Side-chain edits in a minibinder against YjbR

The target was the YjbR protein from Actinomycetes.

Target sequence: MATTPDDVRAVALALPEATERPAWDMACLRVRDKVFASMPPGEGWVAIRLAPGENAELAAERPAVFSVPHHYRNSAMVVVDLSAVERGELAELLTEAWRQRAPARLRAAFDVGEFTAGS

Starting binder sequence: MNVDLRGMTAEEVMEFIRELAERIPEDEEELRGLGRAAVLIADLPDEWDAFLDDVERVLERNQ

Folding the sequences together gives this model.
Amino acid sequence: MATTPDDVRAVALALPEATERPAWDMACLRVRDKVFASMPPGEGWVAIRLAPGENAELAAERPAVFSVPHHYRNSAMVVVDLSAVERGELAELLTEAWRQRAPARLRAAFDVGEFTAGS
Amino acid sequence: MNVDLRGMTAEEVMEFIRELAERIPEDEEELRGLGRAAVLIADLPDEWDAFLDDVERVLERNQ
Repeated sequence: MATTPDDVRAVALALPEATERPAWDMACLRVRDKVFASMPPGEGWVAIRLAPGENAELAAERPAVFSVPHHYRNSAMVVVDLSAVERGELAELLTEAWRQRAPARLRAAFDVGEFTAGS
Repeated sequence: MNVDLRGMTAEEVMEFIRELAERIPEDEEELRGLGRAAVLIADLPDEWDAFLDDVERVLERNQ
């Protein structure tokens, strides 16, 4: 089942202290005002930041889903095709991107609360 | 043009790139790609520094 920009928003905005505020004509998802995901309207993809090197590995192994455009080559960013990614995987990637930006205390509280909140 | 990108804020650089994309149709797509990438790395000093090298390469190409 294909995902949509609304799926990105639903997952990302459920993360602790996540907000949306646009920049450069893109929807930008932020934690403590730091961008962890961005989507230009009408283009069917989301750009996210992963761990260093993971972006290139994903793009090499699964080019139908992940790509690293020339402009992102000096970063840990990856472009995710929303029509090709599964929702569960999209949620995992957005959560990881949020972790890369969230302060350590917030991450720790999320990890504890995730177990207890999920019960 | 002698532009000191490292003396500019990230917002100033992003606006500069937007203005360049409007003025140089041959490079518009590349410059818009750079502006969109900048949004995700503007608060990451090491990645920002590498990004500015890419912008400088575009500027040198258009001198």

All structures and changes in binding described here were predicted, not measured.

Round 1 changed binder Leu40 to Ser and Phe51 to Leu, and predicted affinity increased. In helix 2, Leu40 had rested against target Val35, Ala37, Ala47 and Met77, whereas the small, polar serine kept only Met77. Position 51, in helix 3, made no lasting target contact with either side chain. Burying a leucine at position 40 was apparently dispensable, although the gain could not be assigned to one edit. This variant became the template, the best design so far and the basis for further edits.

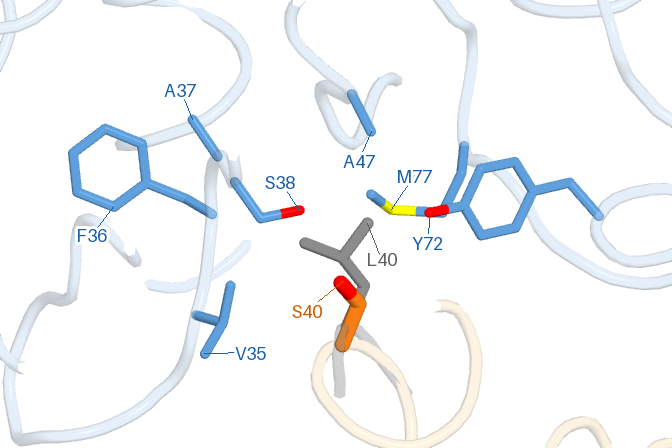
Binder Leu40 to Ser near target Val35, Ala47 and Met77, with the old side chain gray, the new one orange and target residues blue. Dashes in these pictures mark polar contacts in a single prediction; a bond that most other predictions lack is treated as absent in the text.

Round 2 changed Leu44 to Glu, in the binder loop after helix 2, and was computed to be favorable. Leucine had simply lain against target Arg101; glutamate formed a salt bridge with it, probably a better use of a positively charged neighbor. Binder Ser40 also gained a hydrogen bond to target Ser38 and a backbone hydrogen bond to target Arg49. Glu44 joined the template.

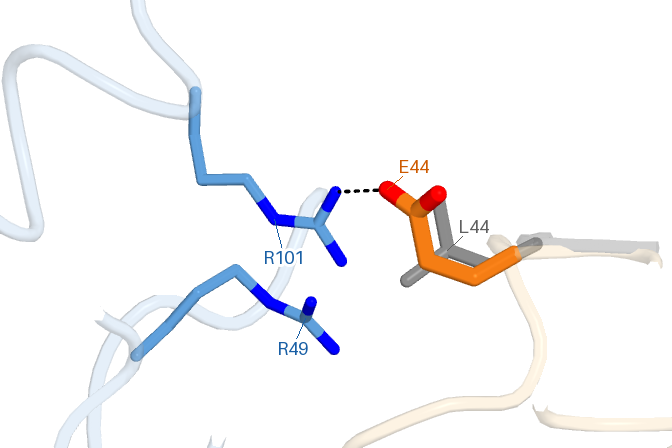
Binder Leu44 to Glu beside target Arg49 and Arg101.

Round 3 combined Arg18 to Glu with Ser40 to Leu, and predicted affinity decreased sharply. Binder residue 18, in helix 1, still touched target Trp24, but now carried a negative charge near target Asp25. Leu40 met target Val35, Tyr72 and Met77 at the cost of both hydrogen bonds made by the serine. The charge reversal, the lost bonds or both could have been responsible, and neither edit was kept.

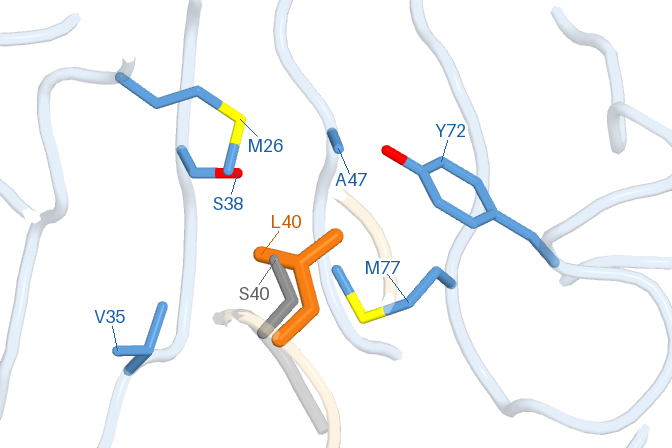
Binder Ser40 to Leu among target Val35, Ser38, Tyr72 and Met77.

In round 4, Glu47 to Tyr in binder helix 3 was predicted to be harmful. Glutamate had made a salt bridge with target Arg49 and a hydrogen bond to the backbone of target Ala76. Tyrosine lay against target Asn74 and Ser75 but replaced neither interaction, and binder Ser40 lost its hydrogen bonds too. Binder Glu44 now paired with Arg49, apparently without making up the loss. The template retained Glu47.

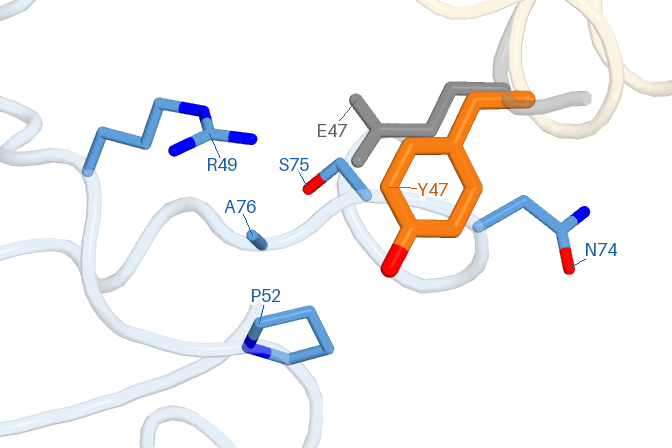
Binder Glu47 to Tyr near target Arg49, Asn74, Ser75 and Ala76.

Round 5 changed Leu34 to His and Gly35 to Asn in binder helix 2, a pair computed to be unfavorable. Histidine touched target His71 as leucine had, while asparagine lost the glycine's glancing contact with target Trp24. That tryptophan also lost its backbone hydrogen bond with binder Met14 and its contacts with binder Arg32 and Arg36. A side chain at position 35 may have disturbed the fit around the ring, though the edits were not tested separately. Both were discarded.

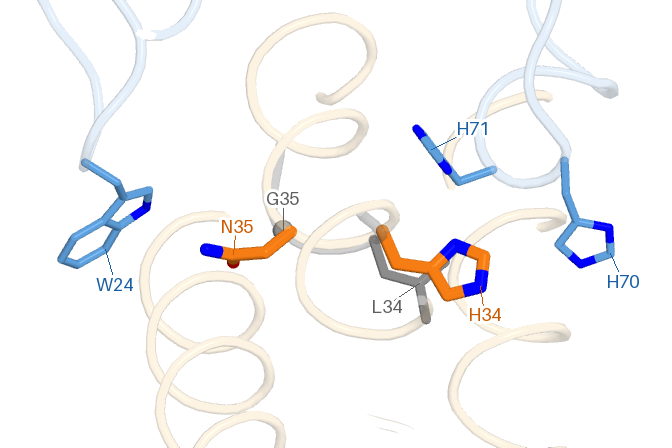
Binder Leu34 to His and Gly35 to Asn with target Trp24, His70 and His71.

Round 6 introduced Gly33 to Gln, Leu34 to Lys and Glu47 to Trp, which together were predicted to be very harmful. The new glutamine and lysine both contacted target His71. Tryptophan lay over target Ser75 and Ala76 and hydrogen-bonded to the backbone of Asn74, but could not form a salt bridge with target Arg49. As in round 4, an aromatic ring seemed a poor substitute for the acid, although the other edits may have added to the loss. The template stood.

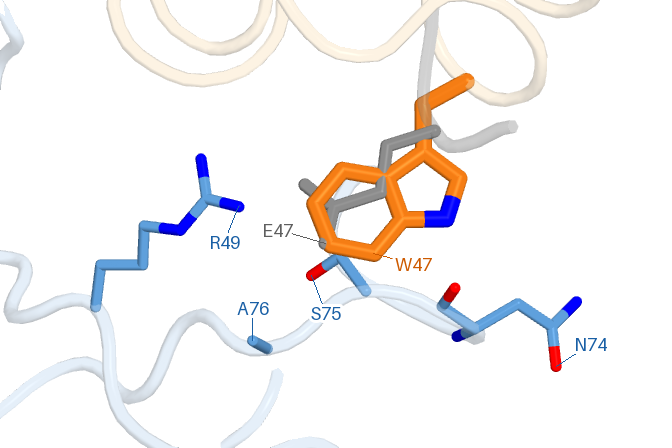
Binder Glu47 to Trp beside target Arg49, Asn74, Ser75 and Ala76.

Round 7 paired Gly33 to Tyr with Ser40 to Glu, and predicted affinity was essentially unchanged. Tyrosine leaned on target His71, which glycine had only grazed. Glu40 preserved the serine's hydrogen bonds, added one to target Tyr72 and reached target Met26. Meanwhile, binder Met14 lost its backbone hydrogen bond to target Trp24, and binder Ala37 lost contact with His71. Gains and losses may have canceled, and the variant was not adopted.

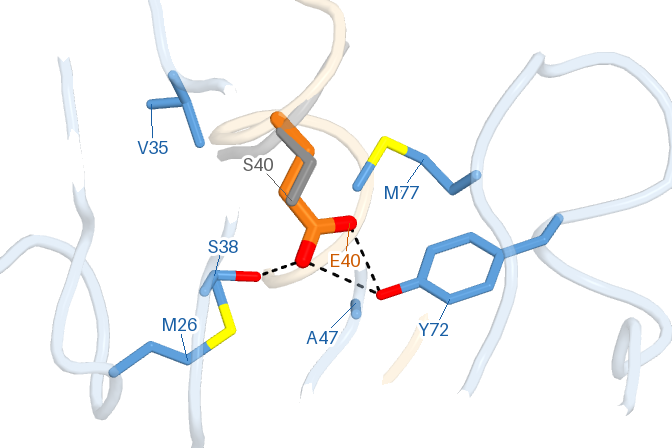
Binder Ser40 to Glu among target Met26, Ser38, Tyr72 and Met77.

Round 8 combined Glu12 to Gln, Ser40 to Glu and Ile41 to Met, and the set was predicted to be helpful. Glu40 hydrogen-bonded to target Ser38 and Tyr72, made backbone hydrogen bonds to target Arg49 and Arg101, and lay against Tyr72 and Met77. Met41 settled onto target Ser75, which isoleucine had scarcely reached, while binder residue 12 had no stable target contact before or after. Binder Arg18 replaced Arg36 as the partner of target Asp25, and binder Asp43 lost its salt bridge to Arg101. The richer hydrogen bonding at position 40 plausibly contributed, but no edit was isolated. All three entered the template.

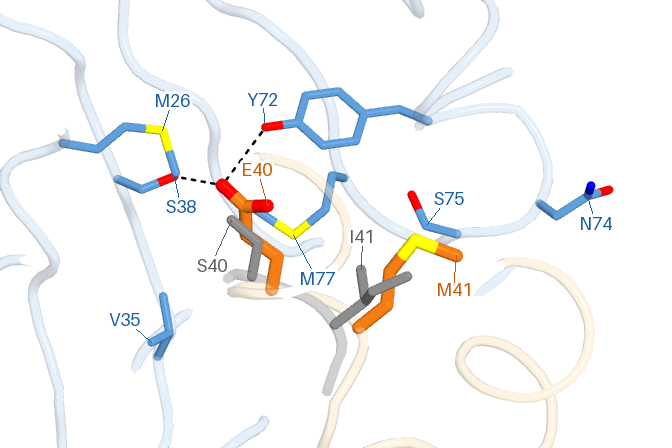
Binder Ser40 to Glu and Ile41 to Met near target Ser38, Tyr72, Ser75 and Met77.

Round 9 changed only Glu40 to Trp and was computed to be strongly unfavorable. The large ring spread across target strand residues Val35 to Ser38 and Ala47 to Arg49. Hydrogen bonds to target Ser38 and Arg49 survived, but those to Tyr72 and Arg101 disappeared, and binder Val39 lost contact with target Trp24. Covering more surface apparently did not compensate for the lost polar interactions and disturbed neighbors. Glu40 stayed in the template.

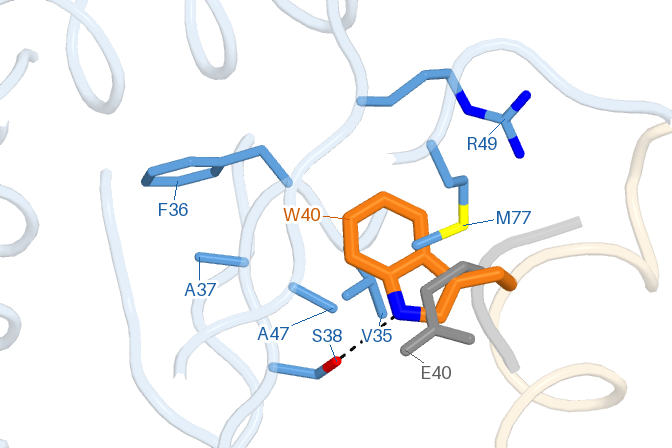
Binder Glu40 to Trp with target Val35, Phe36, Ser38, Ala47 and Arg49.

In round 10, Arg18 to Tyr and Gly33 to Gln decreased predicted affinity. Tyrosine maintained contact with target Trp24 but exchanged the salt bridge to target Asp25 for a hydrogen bond. Glutamine reached target His71. Elsewhere, Trp24 lost its backbone hydrogen bond with binder Met14 and its contact with binder Arg32, and binder Arg36 lost its salt bridge to target Glu43. Arginine may have suited position 18 because it could both lie along a ring and pair with an acid, but either edit could have caused the decline. Neither was carried forward.

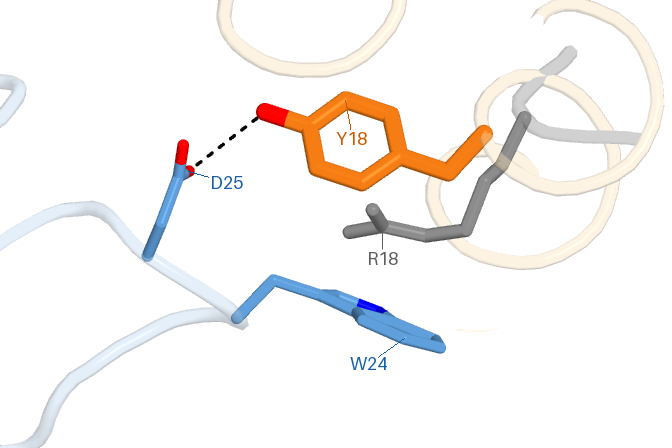
Binder Arg18 to Tyr beside target Trp24 and Asp25.

Round 11 changed Gln12 to Glu, Glu40 to Leu and Met41 to Phe, a combination predicted to be harmful. Binder residue 12 again had no lasting target partner, and phenylalanine touched target Tyr72 as well as Ser75. Leucine made nonpolar contacts with target Met26, Tyr72 and Met77, but its side chain could not hydrogen-bond to Ser38 or Tyr72. The result was consistent with a preference for glutamate over hydrophobic residues at position 40, and the template was unchanged.

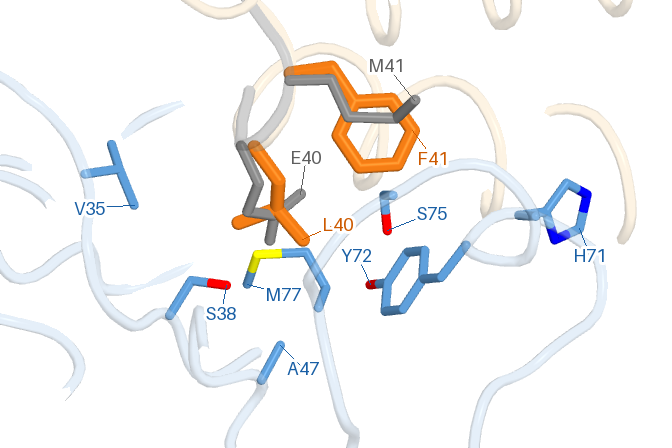
Binder Glu40 to Leu and Met41 to Phe near target Ser38, Tyr72, Ser75 and Met77.

Round 12 paired Arg18 to Tyr with Glu40 to Phe, and predicted affinity decreased greatly. Tyr18 stayed against target Trp24 but made no bond to Asp25. Phenylalanine covered the target strands much as tryptophan had, keeping only the backbone hydrogen bond to Arg49, while binder Val39 lost target Ala23 and Trp24. Both aromatic residues tried at position 40 thus came with lost contacts at Val39, suggesting that their bulk shifted the helix. Both edits were dropped.

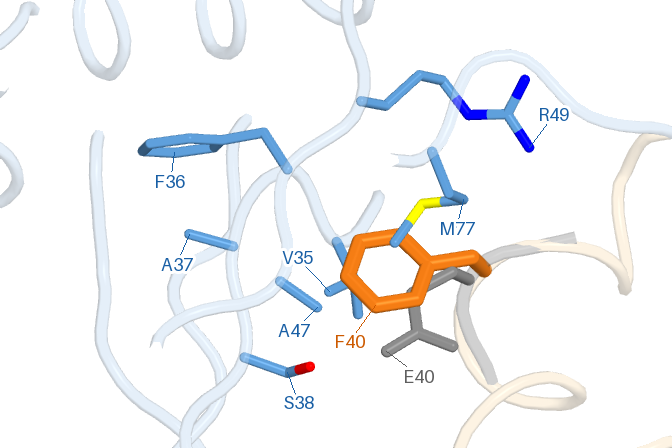
Binder Glu40 to Phe among target Val35, Phe36, Ser38, Ala47 and Arg49.

Round 13 introduced Glu40 to Lys and Asp54 to Pro, and was computed to be highly unfavorable. Lysine still hydrogen-bonded to target Ser38 and Tyr72, but lost the backbone bond to target Arg101 and brought positive charge near Arg49. Proline removed the salt bridge from binder position 54 to target Arg73 and, lacking a backbone amide hydrogen, may also have weakened helix 3. Either edit offered a plausible cause, and neither was retained.

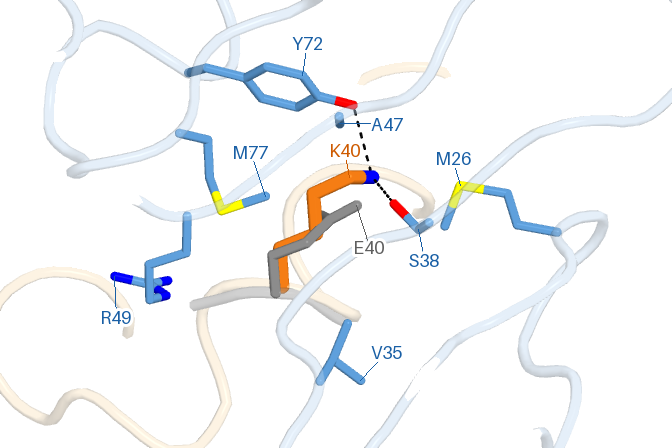
Binder Glu40 to Lys near target Ser38, Arg49, Tyr72 and Met77.

Round 14 changed Leu31 to Asn, Asp43 to Lys and Glu44 to Asp, which were predicted to be severely harmful. In the template, Leu31 had only brushed target Trp24, Asp43 had lightly touched target residues including Lys34 and Arg101, and Glu44 had paired with Arg101. The variant could not be placed reliably on the target, so no new contacts could explain the result. Charge repulsion at position 43, shorter reach at 44 and a less stable helix at 31 remained conjectures. The template was kept.

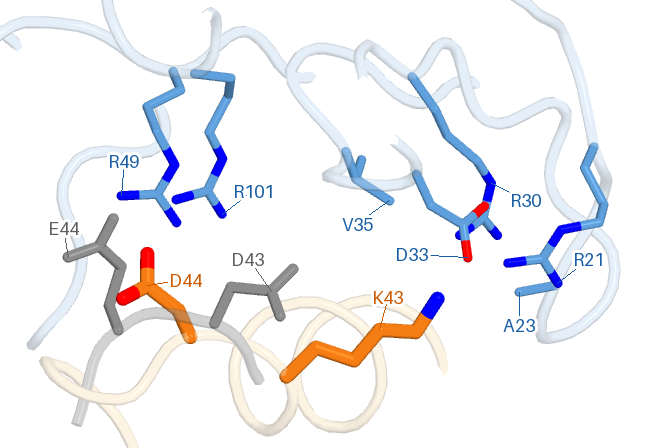
Binder Asp43 to Lys and Glu44 to Asp near target Asp33, Arg49 and Arg101, with the variant laid onto the template's pose.

In round 15, Val39 to Trp in binder helix 2 caused a large decrease in predicted affinity. Valine had fitted against target Ala23, Trp24 and Met26; tryptophan lost the Trp24 contact. The backbone hydrogen bond from binder Met14 to Trp24 also vanished, as did the salt bridges from binder Arg18 and Arg36 to target Asp25 and Glu43. The ring was probably too large to let this target loop sit properly, and the template kept valine.

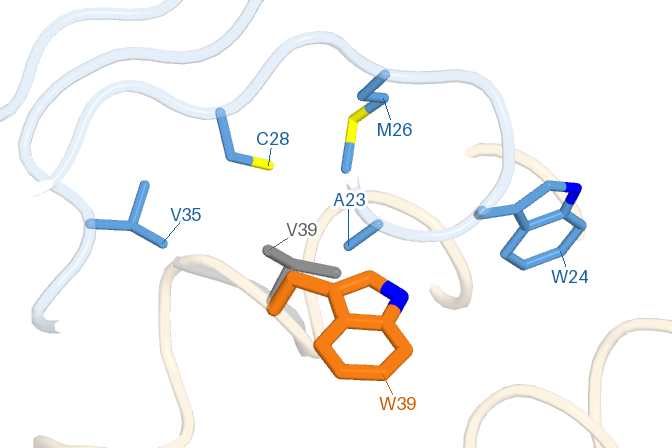
Binder Val39 to Trp beside target Ala23, Trp24 and Met26.

Round 16 changed Ala50 to His in binder helix 3 and was predicted to be harmless, with no clear benefit. Both side chains touched target Asn74. Binder Met41 and Glu44 gained contacts with target Tyr72 and Arg49, respectively, while binder Ala37 lost target His71. The position seemed to have room for a larger residue without rewarding it, so alanine remained.

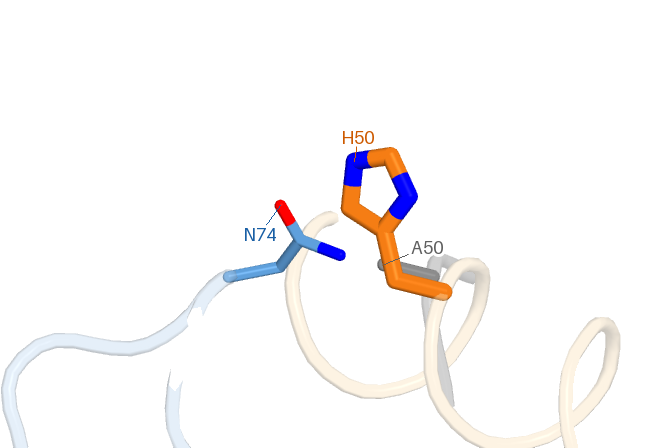
Binder Ala50 to His next to target Asn74.

The best design overall was the template from round 8, with a predicted affinity far above that of the starting binder. It carried Glu12 to Gln, Leu40 to Glu, Ile41 to Met, Leu44 to Glu and Phe51 to Leu, and its interface was modelled with confidence.

Final binder sequence: MNVDLRGMTAEQVMEFIRELAERIPEDEEELRGLGRAAVEMADEPDEWDALLDDVERVLERNQ

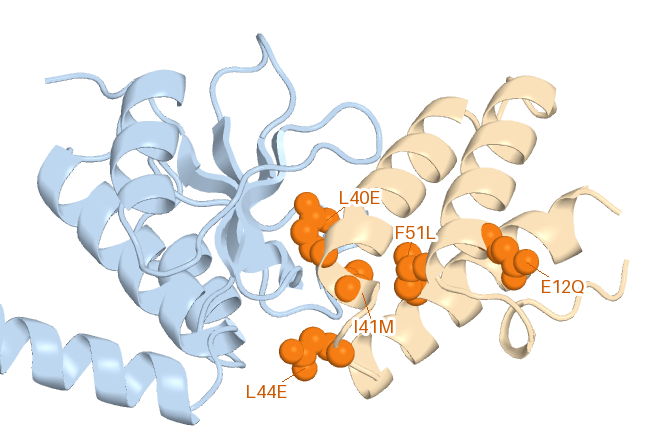
The whole final complex, with the target pale blue, the binder pale orange and side chains that differ from the start as orange spheres.

Taken together, the predictions favored a binder that met the target's arginines with acids: Glu44 at target Arg101, Glu47 at Arg49 and Asp54 at Arg73, the first two supported by single edits. At binder position 40 they favored a polar side chain able to hydrogen-bond to target Ser38 without adding positive charge. Serine served, and glutamate, which also reached target Tyr72, did best in the company of Met41 and Gln12. Around target Trp24, the favored arrangement had compact Val39 and Gly35 together with binder Met14, Arg18 and Arg32, while Arg18 and Arg36 paired with target Asp25 and Glu43.

The predictions argued most directly against aromatic bulk at binder positions 39, 40 and 47, even where it touched more of the target. Combined edits also cautioned, less conclusively, against leucine or lysine at 40, replacing Arg18, enlarging Gly35, altering the acidic loop at 43 and 44, and placing proline in helix 3.